Biochemist: Which surface of the target, the cyclic nucleotide-binding-like protein from Magnetospirillum gryphiswaldense, does this nanobody cover?

Target: MSVPERKTFTKGSVIFKEGESGREAYLLQKGKVRIFKTVSGKRITIGIVQPGQVFGELALLDNGGRMGAAVVEEDALCLVMSKASIDHMMNEAPAGLATLVHSLLGTMRVMGDELAQSKAELEELRKN

Starting nanobody: QVKLEESGGGLVQAGGSLRLSCAASGSNIKDLIIGWFRQAPGKEREFVADIDVAYNTPYYADSVKGRFTIYRDNYKNTVYLQMNSLKPEDTAVYYCNAINIKLYKMYWGQGTQVTVSS

Computed backbone of the complex, before any changes:
């Protein structure tokens, strides 16, 4: 049916921006990707994506915006995960598991926001 | 649940050839992208090549294009890496790697040493 699509990104590339709607997620095969949020004009890192990890999937699972921006730190090779593939997996899952996944997504978004805010506040205190 | 077993490493003179094998078990091989990463002492693991087994579609790192060929066995759950025109810079532990494209999960073999003497 589908040939797996793969995308390459050079160091410094922006894969997606915070708050954007998304139509695909990624499995990082090679490279390094940094996830950050902007707080008061500052870029605050909330995660580092290593090979073998999936990123960008939250936006597809709950139809919310991207939780953070994804920027390539080392030339990357990614396997593309389409929205259709993710929707298919969720439709095949038992309904209770889908509910649990959505509950965890809500928690992860709150924690990501709180982490970014706390790191920004700590950075300001250290300047003083 | 995918298990990967590498073989075929060894010592070879510069300009020589080796063929690595990776046997996969525990999954339908058509669900896998199978390939190789390598790691030299003190360096980060780097991508070498892989193949989408179902579509027989290879992909290569620039550093090995034209020298290395990856291909599947028509009758076995095995993928081969033919390494020609070997250079001392190719010396590394070579790790078989698989991605199950239905599960989006990545698996590693135990590694096999390739040493290219000048």
């Amino acid at each position: 049916m589908s040939v797996p699509e793969r995308k390459t990104f050079t160091k410094g590339s922006v894969i997606f921006k915070e708050g954007e709607s998304g139509r695909e997620a990624y499995l990082l095969q090679k490279g390094k990707v940094r996830i950050f949020k902007t707080v008061s004009g500052k870029r605050i890192t909330i995660g580092i994506v290593q090979p073998g990890q999936v990123f960008g999937e939250l936006a597809l699972l709950d139809n919310g915006g991207r939780m953070g921006a994804a920027v390539v730190e080392e030339d990357a090779l990614c396997l593309v995960m389409s929205k259709a593939s993710i929707d298919h997996m969720m439709n095949e899952a038992p309904a209770g598991l889908a509910t649990l996944v959505h509950s965890l997504l809500g928690t992860m978004r709150v924690m990501g926001d709180e982490l970014a805010q706390s790191k920004a506040e700590l950075e300001e205190l250290r300047k003083n | 649940q995918v298990k990967l077993e590498e073989s075929g490493g060894g010592l070879v003179q510069a300009g020589g050839s080796l063929r690595l094998s990776c046997a996969a078990s525990g999954s339908n091989i058509k669900d896998l992208i199978i390939g190789w990463f390598r790691q030299a002492p003190g360096k980060e693991r780097e991508f070498v090549a892989d193949i989408d087994v179902a579509y027989n579609t290879p992909y290569y790192a620039d550093s090995v294009k034209g020298r290395f060929t990856i291909y599947r066995d028509n009758y076995k759950n095995t993928v081969y890496l033919q390494m020609n025109s070997l250079k001392p810079e190719d010396t590394a532990v070579y790790y078989c790697n698989a991605i199950n494209i239905k599960l989006y999960k990545m698996y590693w073999g135990q590694g096999t040493q390739v040493t290219v003497s000048s």

Structural biologist: It covers the N-terminal loop, a largely hydrophobic strand surface and part of a helix. Every structure and outcome here is computed, with no experiment to confirm it. Numbering is sequential along each chain, without an antibody scheme. Each mutant builds on the incumbent, the best design so far, and is compared with it.

Biochemist: What do p.Tyr55Thr in CDR2 and p.Ile99Val in CDR3 do?

Structural biologist: The mutant ranks lower. Tyr55 hydrogen-bonds to the target's Met1 backbone and lies against Ser2 and Val3, whereas threonine only grazes Val3. Val99 keeps target Leu27 and trades Gln29 for Leu79. Losing the loop contacts may be the cost.

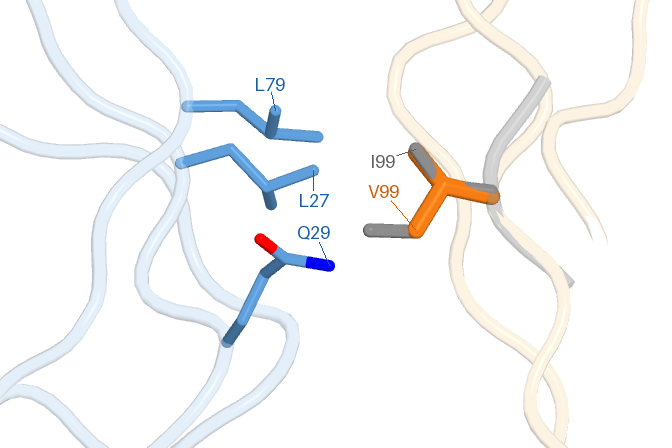
p.Ile99Val beside target Leu27, Gln29 and Leu79, with the old side chain gray, the new orange and target residues blue. Only one of the repeated predictions is pictured each time, with dashes for its possible hydrogen bonds; a bond that most other predictions lack is treated as absent in the text.

Biochemist: And p.Asp50Leu, p.Tyr59Phe, p.Asn97Ile and p.Tyr104Asp?

Structural biologist: Far lower, with no reliable placement. Leucine cannot reproduce Asp50's salt bridge to target Arg6, and Asp104 puts charge where tyrosine meets target Met81 and Met89. Either could hurt.

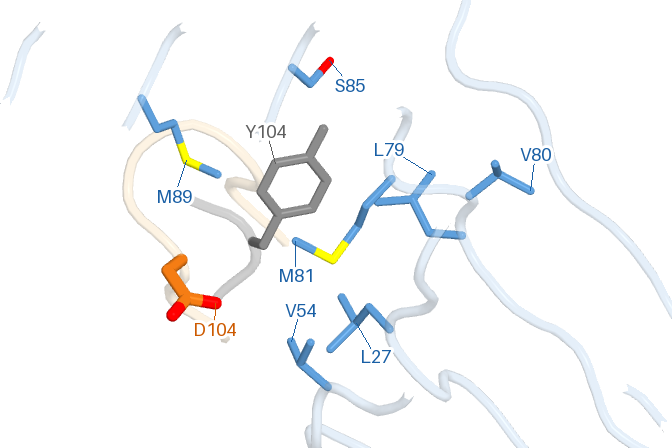
p.Tyr104Asp overlaid on the earlier pose, near target Met81 and Met89.

Biochemist: What about p.Ile99Val with p.Tyr104Trp?

Structural biologist: This ranks higher and becomes the incumbent. In CDR3, Trp104 keeps target Met81 and Met89 and adds Pro4, Leu27, Leu79 and Val80, while Val99 again reaches Leu79. The larger ring plausibly fills this hydrophobic patch better, though neither swap appears alone.

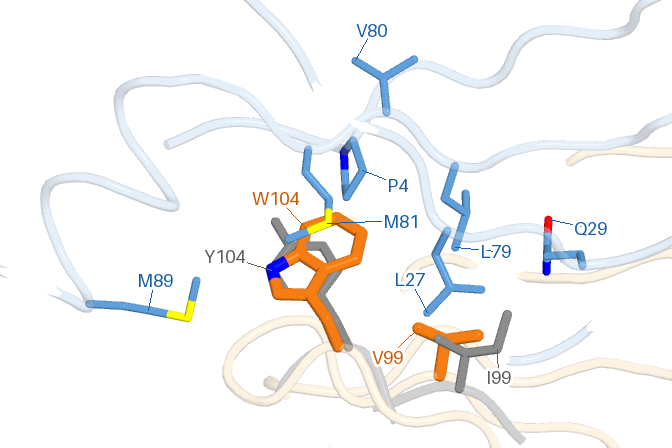
p.Tyr104Trp and p.Ile99Val near target Leu27, Leu79, Met81 and Met89.

Biochemist: How do p.Ile29Phe and p.Tyr55Val fare?

Structural biologist: They rank about level, so the incumbent stays. Position 29 in CDR1 makes no lasting contact either way. Val55 retains only target Val3, suggesting that tyrosine's hydrogen bond is dispensable here.

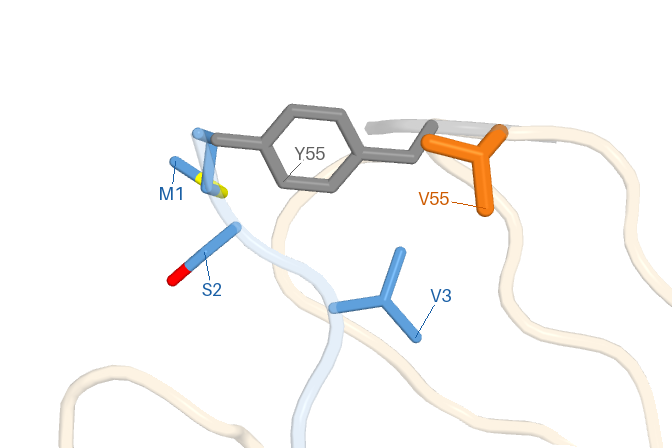
p.Tyr55Val beside target Met1, Ser2 and Val3.

Biochemist: And p.Ile34Met with p.Ile101Leu?

Structural biologist: That pair ranks lower. Position 34 stays off the interface, while 101 in CDR3 moves from target Pro4 to Leu27 and Leu79. The binder's Asp52, Tyr55 and Trp104 also lose N-terminal contacts, perhaps outweighing Trp104's gains elsewhere.

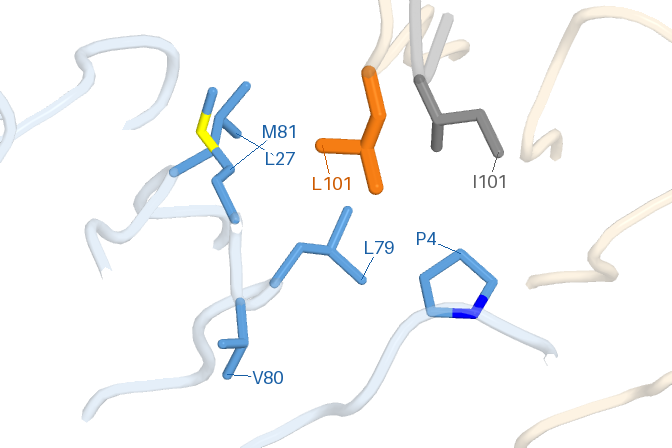
p.Ile101Leu near target Pro4, Leu27 and Leu79.

Biochemist: What happens with p.Tyr59His and p.Trp104Ile?

Structural biologist: The mutant ranks lower. His59 in CDR2 hydrogen-bonds to target Arg6 but loses Leu77. Ile104 reaches only target Val54 and Met81, probably too little to replace the broad indole ring.

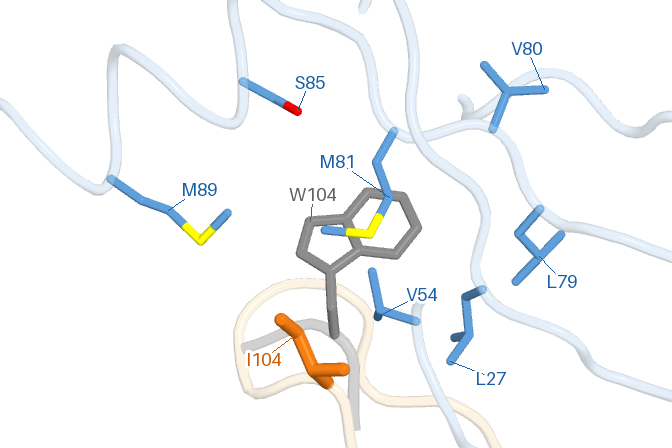
p.Trp104Ile near target Val54, Met81 and Met89.

Biochemist: And p.Asp50Glu, p.Tyr59Phe, p.Val99Ile and p.Lys102Arg?

Structural biologist: They rank lower, for reasons the contacts leave unclear. Glu50 keeps the salt bridge to target Arg6, and both it and Ile99 add target Gln29. Phe59 trades target Leu77 for Val3, and Arg102, like lysine, only brushes target Met89.

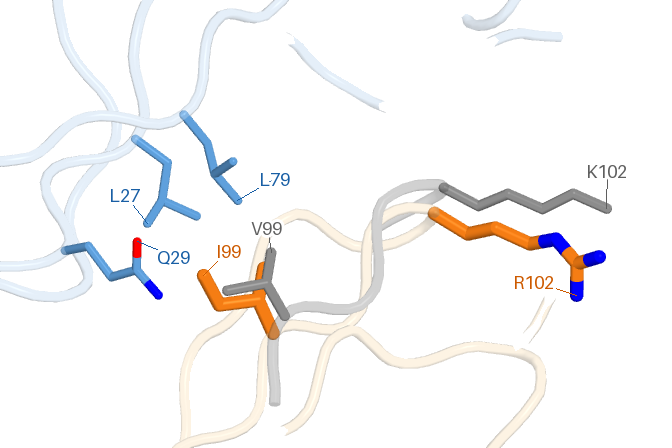
p.Val99Ile and p.Lys102Arg with target Leu27, Gln29 and Leu79.

Biochemist: What of p.Asp52Thr, p.Tyr55Val and p.Ile101Leu?

Structural biologist: The mutant ranks higher, and all three carry forward. Thr52 keeps target Val3, Val55 only skims the loop, and Leu101 now holds target Pro4 and adds Met1. Binder Asn97 gains a hydrogen bond to target Gln29. Uncharged threonine may suit the target's Val3 better than aspartate, but its effect is not isolated.

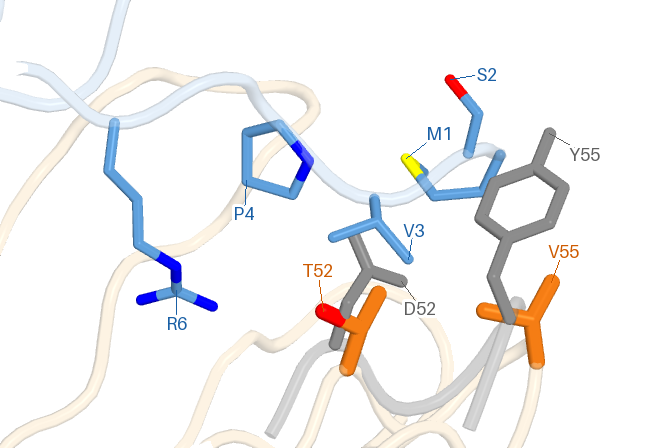
p.Tyr55Val and p.Asp52Thr near target Met1, Val3 and Pro4.

Biochemist: And p.Ile33Met, p.Thr52Leu and p.Val55Leu?

Structural biologist: The rank is essentially unchanged, so none is kept. Met33 in CDR1 adds target Leu79 to Pro4, Leu52 stays on target Val3, and Leu55 meets target Ser2. Binder Met106 loses target Leu27. Longer side chains bring no evident net benefit.

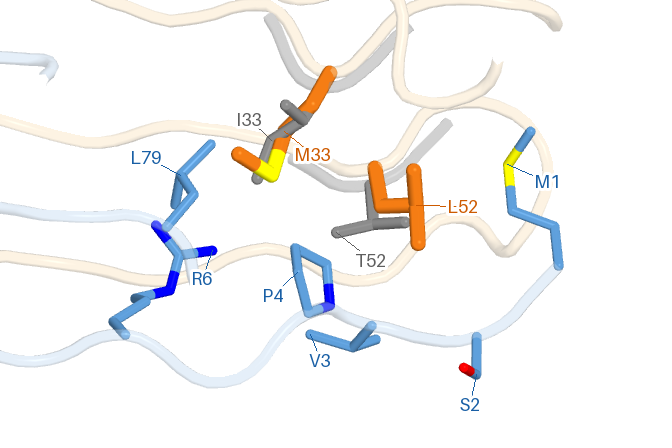
p.Thr52Leu and p.Ile33Met near target Val3, Pro4 and Leu79.

Biochemist: How about p.Tyr59Ile with p.Met106Tyr?

Structural biologist: That ranks far lower. Ile59 still meets target Arg6. Met106 in CDR3 spans target Leu27, Gln29, Pro51 and Gly52, but tyrosine loses Gln29 and Pro51. The salt bridge from framework Glu44 to target Lys30 also goes. A rigid ring may fit less well than flexible methionine.

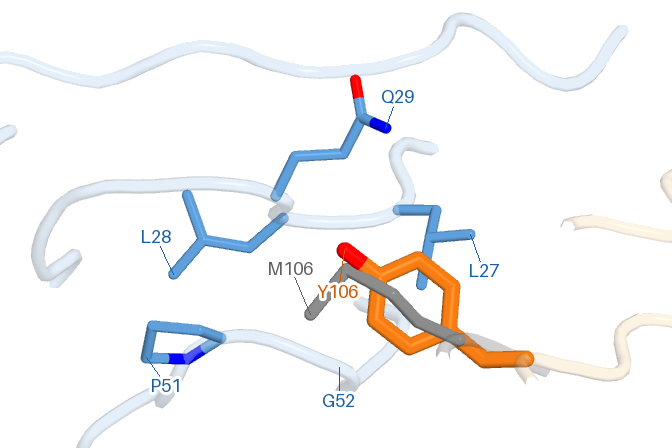
p.Met106Tyr near target Leu27, Gln29, Pro51 and Gly52.

Biochemist: And p.Lys30Ser with p.Thr57Ile?

Structural biologist: Roughly a tie, leaving the incumbent in place. Binder position 30 gives up only a glancing contact with target Met1, and either side chain at 57 rests against target Val3.

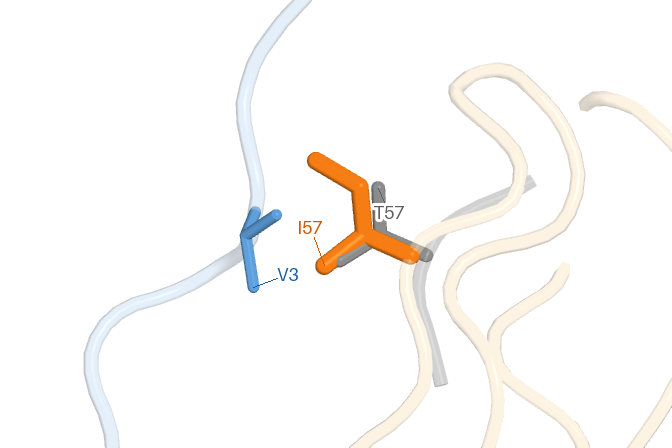
p.Thr57Ile beside target Val3.

Biochemist: What do p.Asp31Tyr, p.Asn97Ser, p.Lys105Ile and p.Met106Asn do?

Structural biologist: Together they rank far lower. Tyr31 gains packing against target Met1, and position 105 loses a faint contact. Ser97 drops the hydrogen bond to target Gln29, while short, polar Asn106 scarcely reaches methionine's patch. Those two losses seem the likeliest causes.

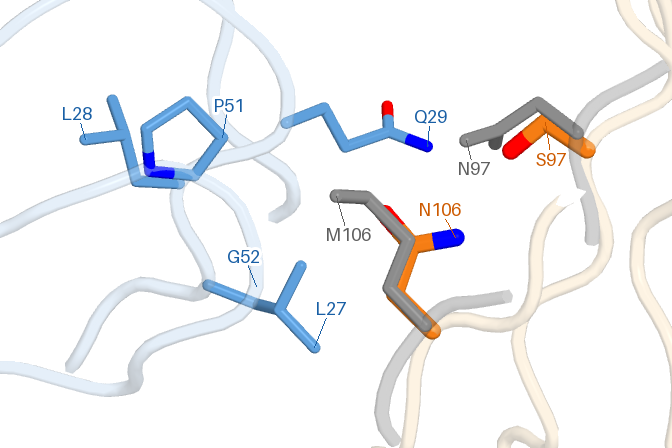
p.Met106Asn and p.Asn97Ser near target Leu27, Gln29 and Gly52.

Biochemist: And p.Thr52Val with p.Leu101Thr?

Structural biologist: This one ranks lower. Val52 keeps target Val3, but the smaller Thr101 loses target Met1, retaining Pro4. Binder Asn97 also loses its hydrogen bond, so the cost may extend beyond the loop.

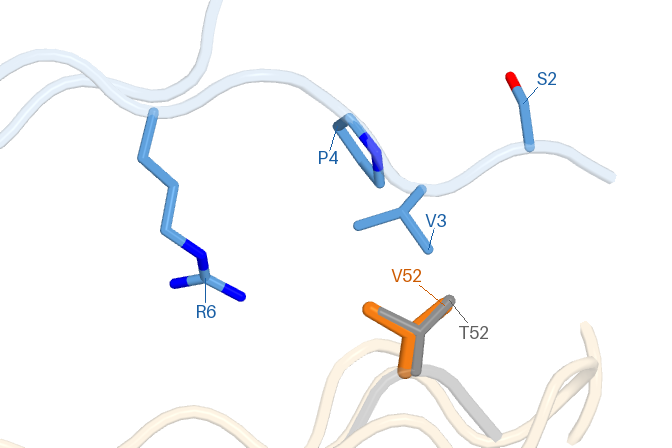
p.Thr52Val near target Val3 and Pro4.

Biochemist: What about p.Asn97Gly and p.Leu101Gln?

Structural biologist: They rank far lower. Glycine has no side chain to bond with target Gln29. Gln101 exchanges packing against target Met1 and Pro4 for a hydrogen bond to the Ser2 backbone, apparently inadequate compensation.

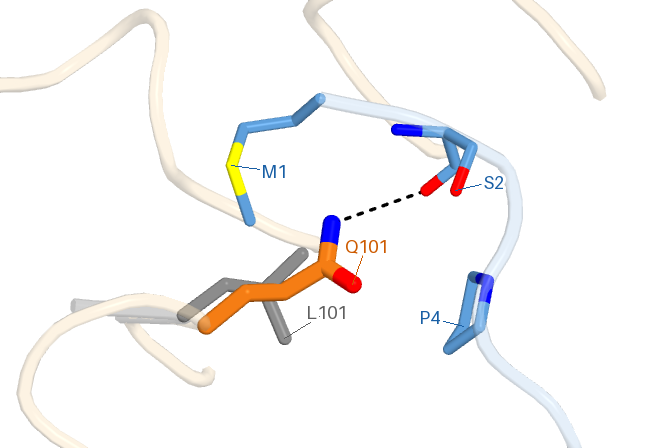
p.Leu101Gln beside target Met1, Ser2 and Pro4.

Biochemist: And p.Ile29Phe, p.Lys30Ser, p.Ile33Leu and p.Ala54Ser?

Structural biologist: This mutant ranks higher and takes over as incumbent. Leu33 adds target Leu79 to Pro4, and Ser54 hydrogen-bonds to the backbone of target Met1, which alanine only grazes. These two probably matter most, since the binder's Phe29 and Ser30 make no stable contact.

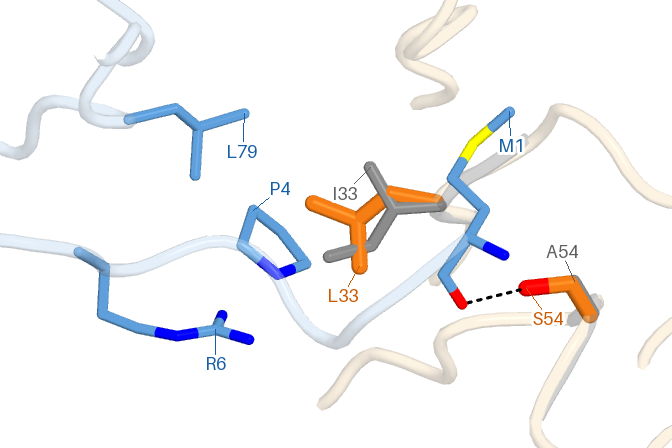
p.Ile33Leu and p.Ala54Ser near target Met1, Pro4 and Leu79.

Biochemist: How do p.Ser54Trp, p.Asn97Asp and p.Leu101Glu fare?

Structural biologist: They rank far lower. Trp54 adds contacts with the target's N-terminal loop, but the binder shifts, Asp97 loses target Gln29 and Glu101 loses target Met1. New charges beside a largely hydrophobic surface may be costly, as may tryptophan's bulk.

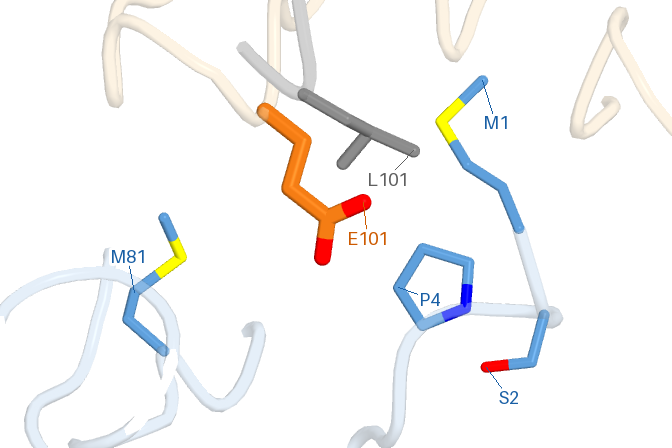
p.Leu101Glu near target Met1, Pro4 and Met81.

Biochemist: And p.Tyr59Trp, p.Asn97Ser, p.Val99Ala and p.Leu101Tyr?

Structural biologist: Far lower as well. Trp59 adds target Thr8 and Leu77, yet Ser97 loses target Gln29, Ala99 hardly reaches target Leu79 and Tyr101 loses target Met1. Extra CDR2 packing seemingly cannot offset thinner CDR3 contact.

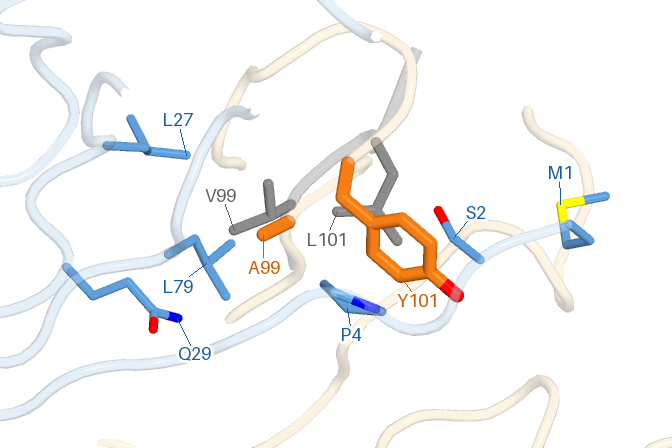
p.Leu101Tyr and p.Val99Ala near target Met1, Pro4 and Leu79.

Biochemist: What about p.Leu33Pro, p.Val99Ile and p.Lys105Gly?

Structural biologist: The mutant ranks far lower. Positions 33 and 99 both lose target Leu79, with proline just brushing target Pro4 and isoleucine moving to target Leu27. Gly105 loses a faint contact, and the binder sits differently. Proline and glycine may disturb its backbone.

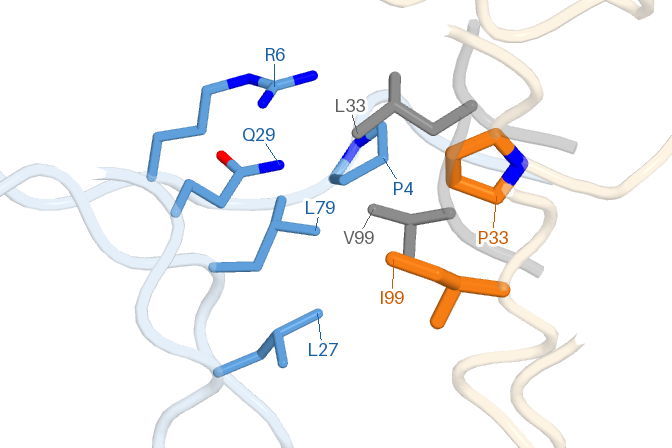
p.Leu33Pro and p.Val99Ile near target Pro4, Leu27 and Leu79.

Biochemist: Which design is best overall?

Structural biologist: The incumbent carrying p.Ile29Phe, p.Lys30Ser, p.Ile33Leu, p.Asp52Thr, p.Ala54Ser, p.Tyr55Val, p.Ile99Val, p.Ile101Leu and p.Tyr104Trp. It ranks far higher than the start, with a confidently predicted interface.

Its sequence: QVKLEESGGGLVQAGGSLRLSCAASGSNFSDLLIGWFRQAPGKEREFVADITVSVNTPYYADSVKGRFTIYRDNYKNTVYLQMNSLKPEDTAVYYCNAVNLKLWKMYWGQGTQVTVSS

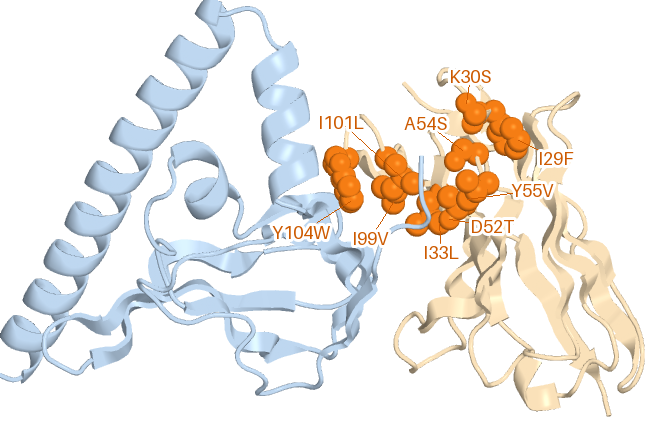
The whole complex, with the target pale blue, the binder pale orange and side chains that differ from the start as orange spheres.

Biochemist: So what does this target want from a binder?

Structural biologist: The predictions favor a hydrophobic center: a broad Trp104 over target Leu27, Leu79, Val80, Met81 and Met89, aliphatic Leu33 and Val99 against target Leu79, Leu101 on target Met1 and Pro4, and flexible Met106 beside target Pro51 and Gly52.

Around that, they favor matched polar partners: Asp50 for target Arg6, Glu44 for target Lys30, Asn97 for target Gln29 and Ser54 for the target's Met1 backbone. Binder positions 29, 30, 52 and 57 appear more tolerant.

They disfavor smaller or charged residues at 104, polar ones at 101, proline at 33, and replacing Tyr59, Asn97 or Met106, although each of these warnings rests on combined swaps.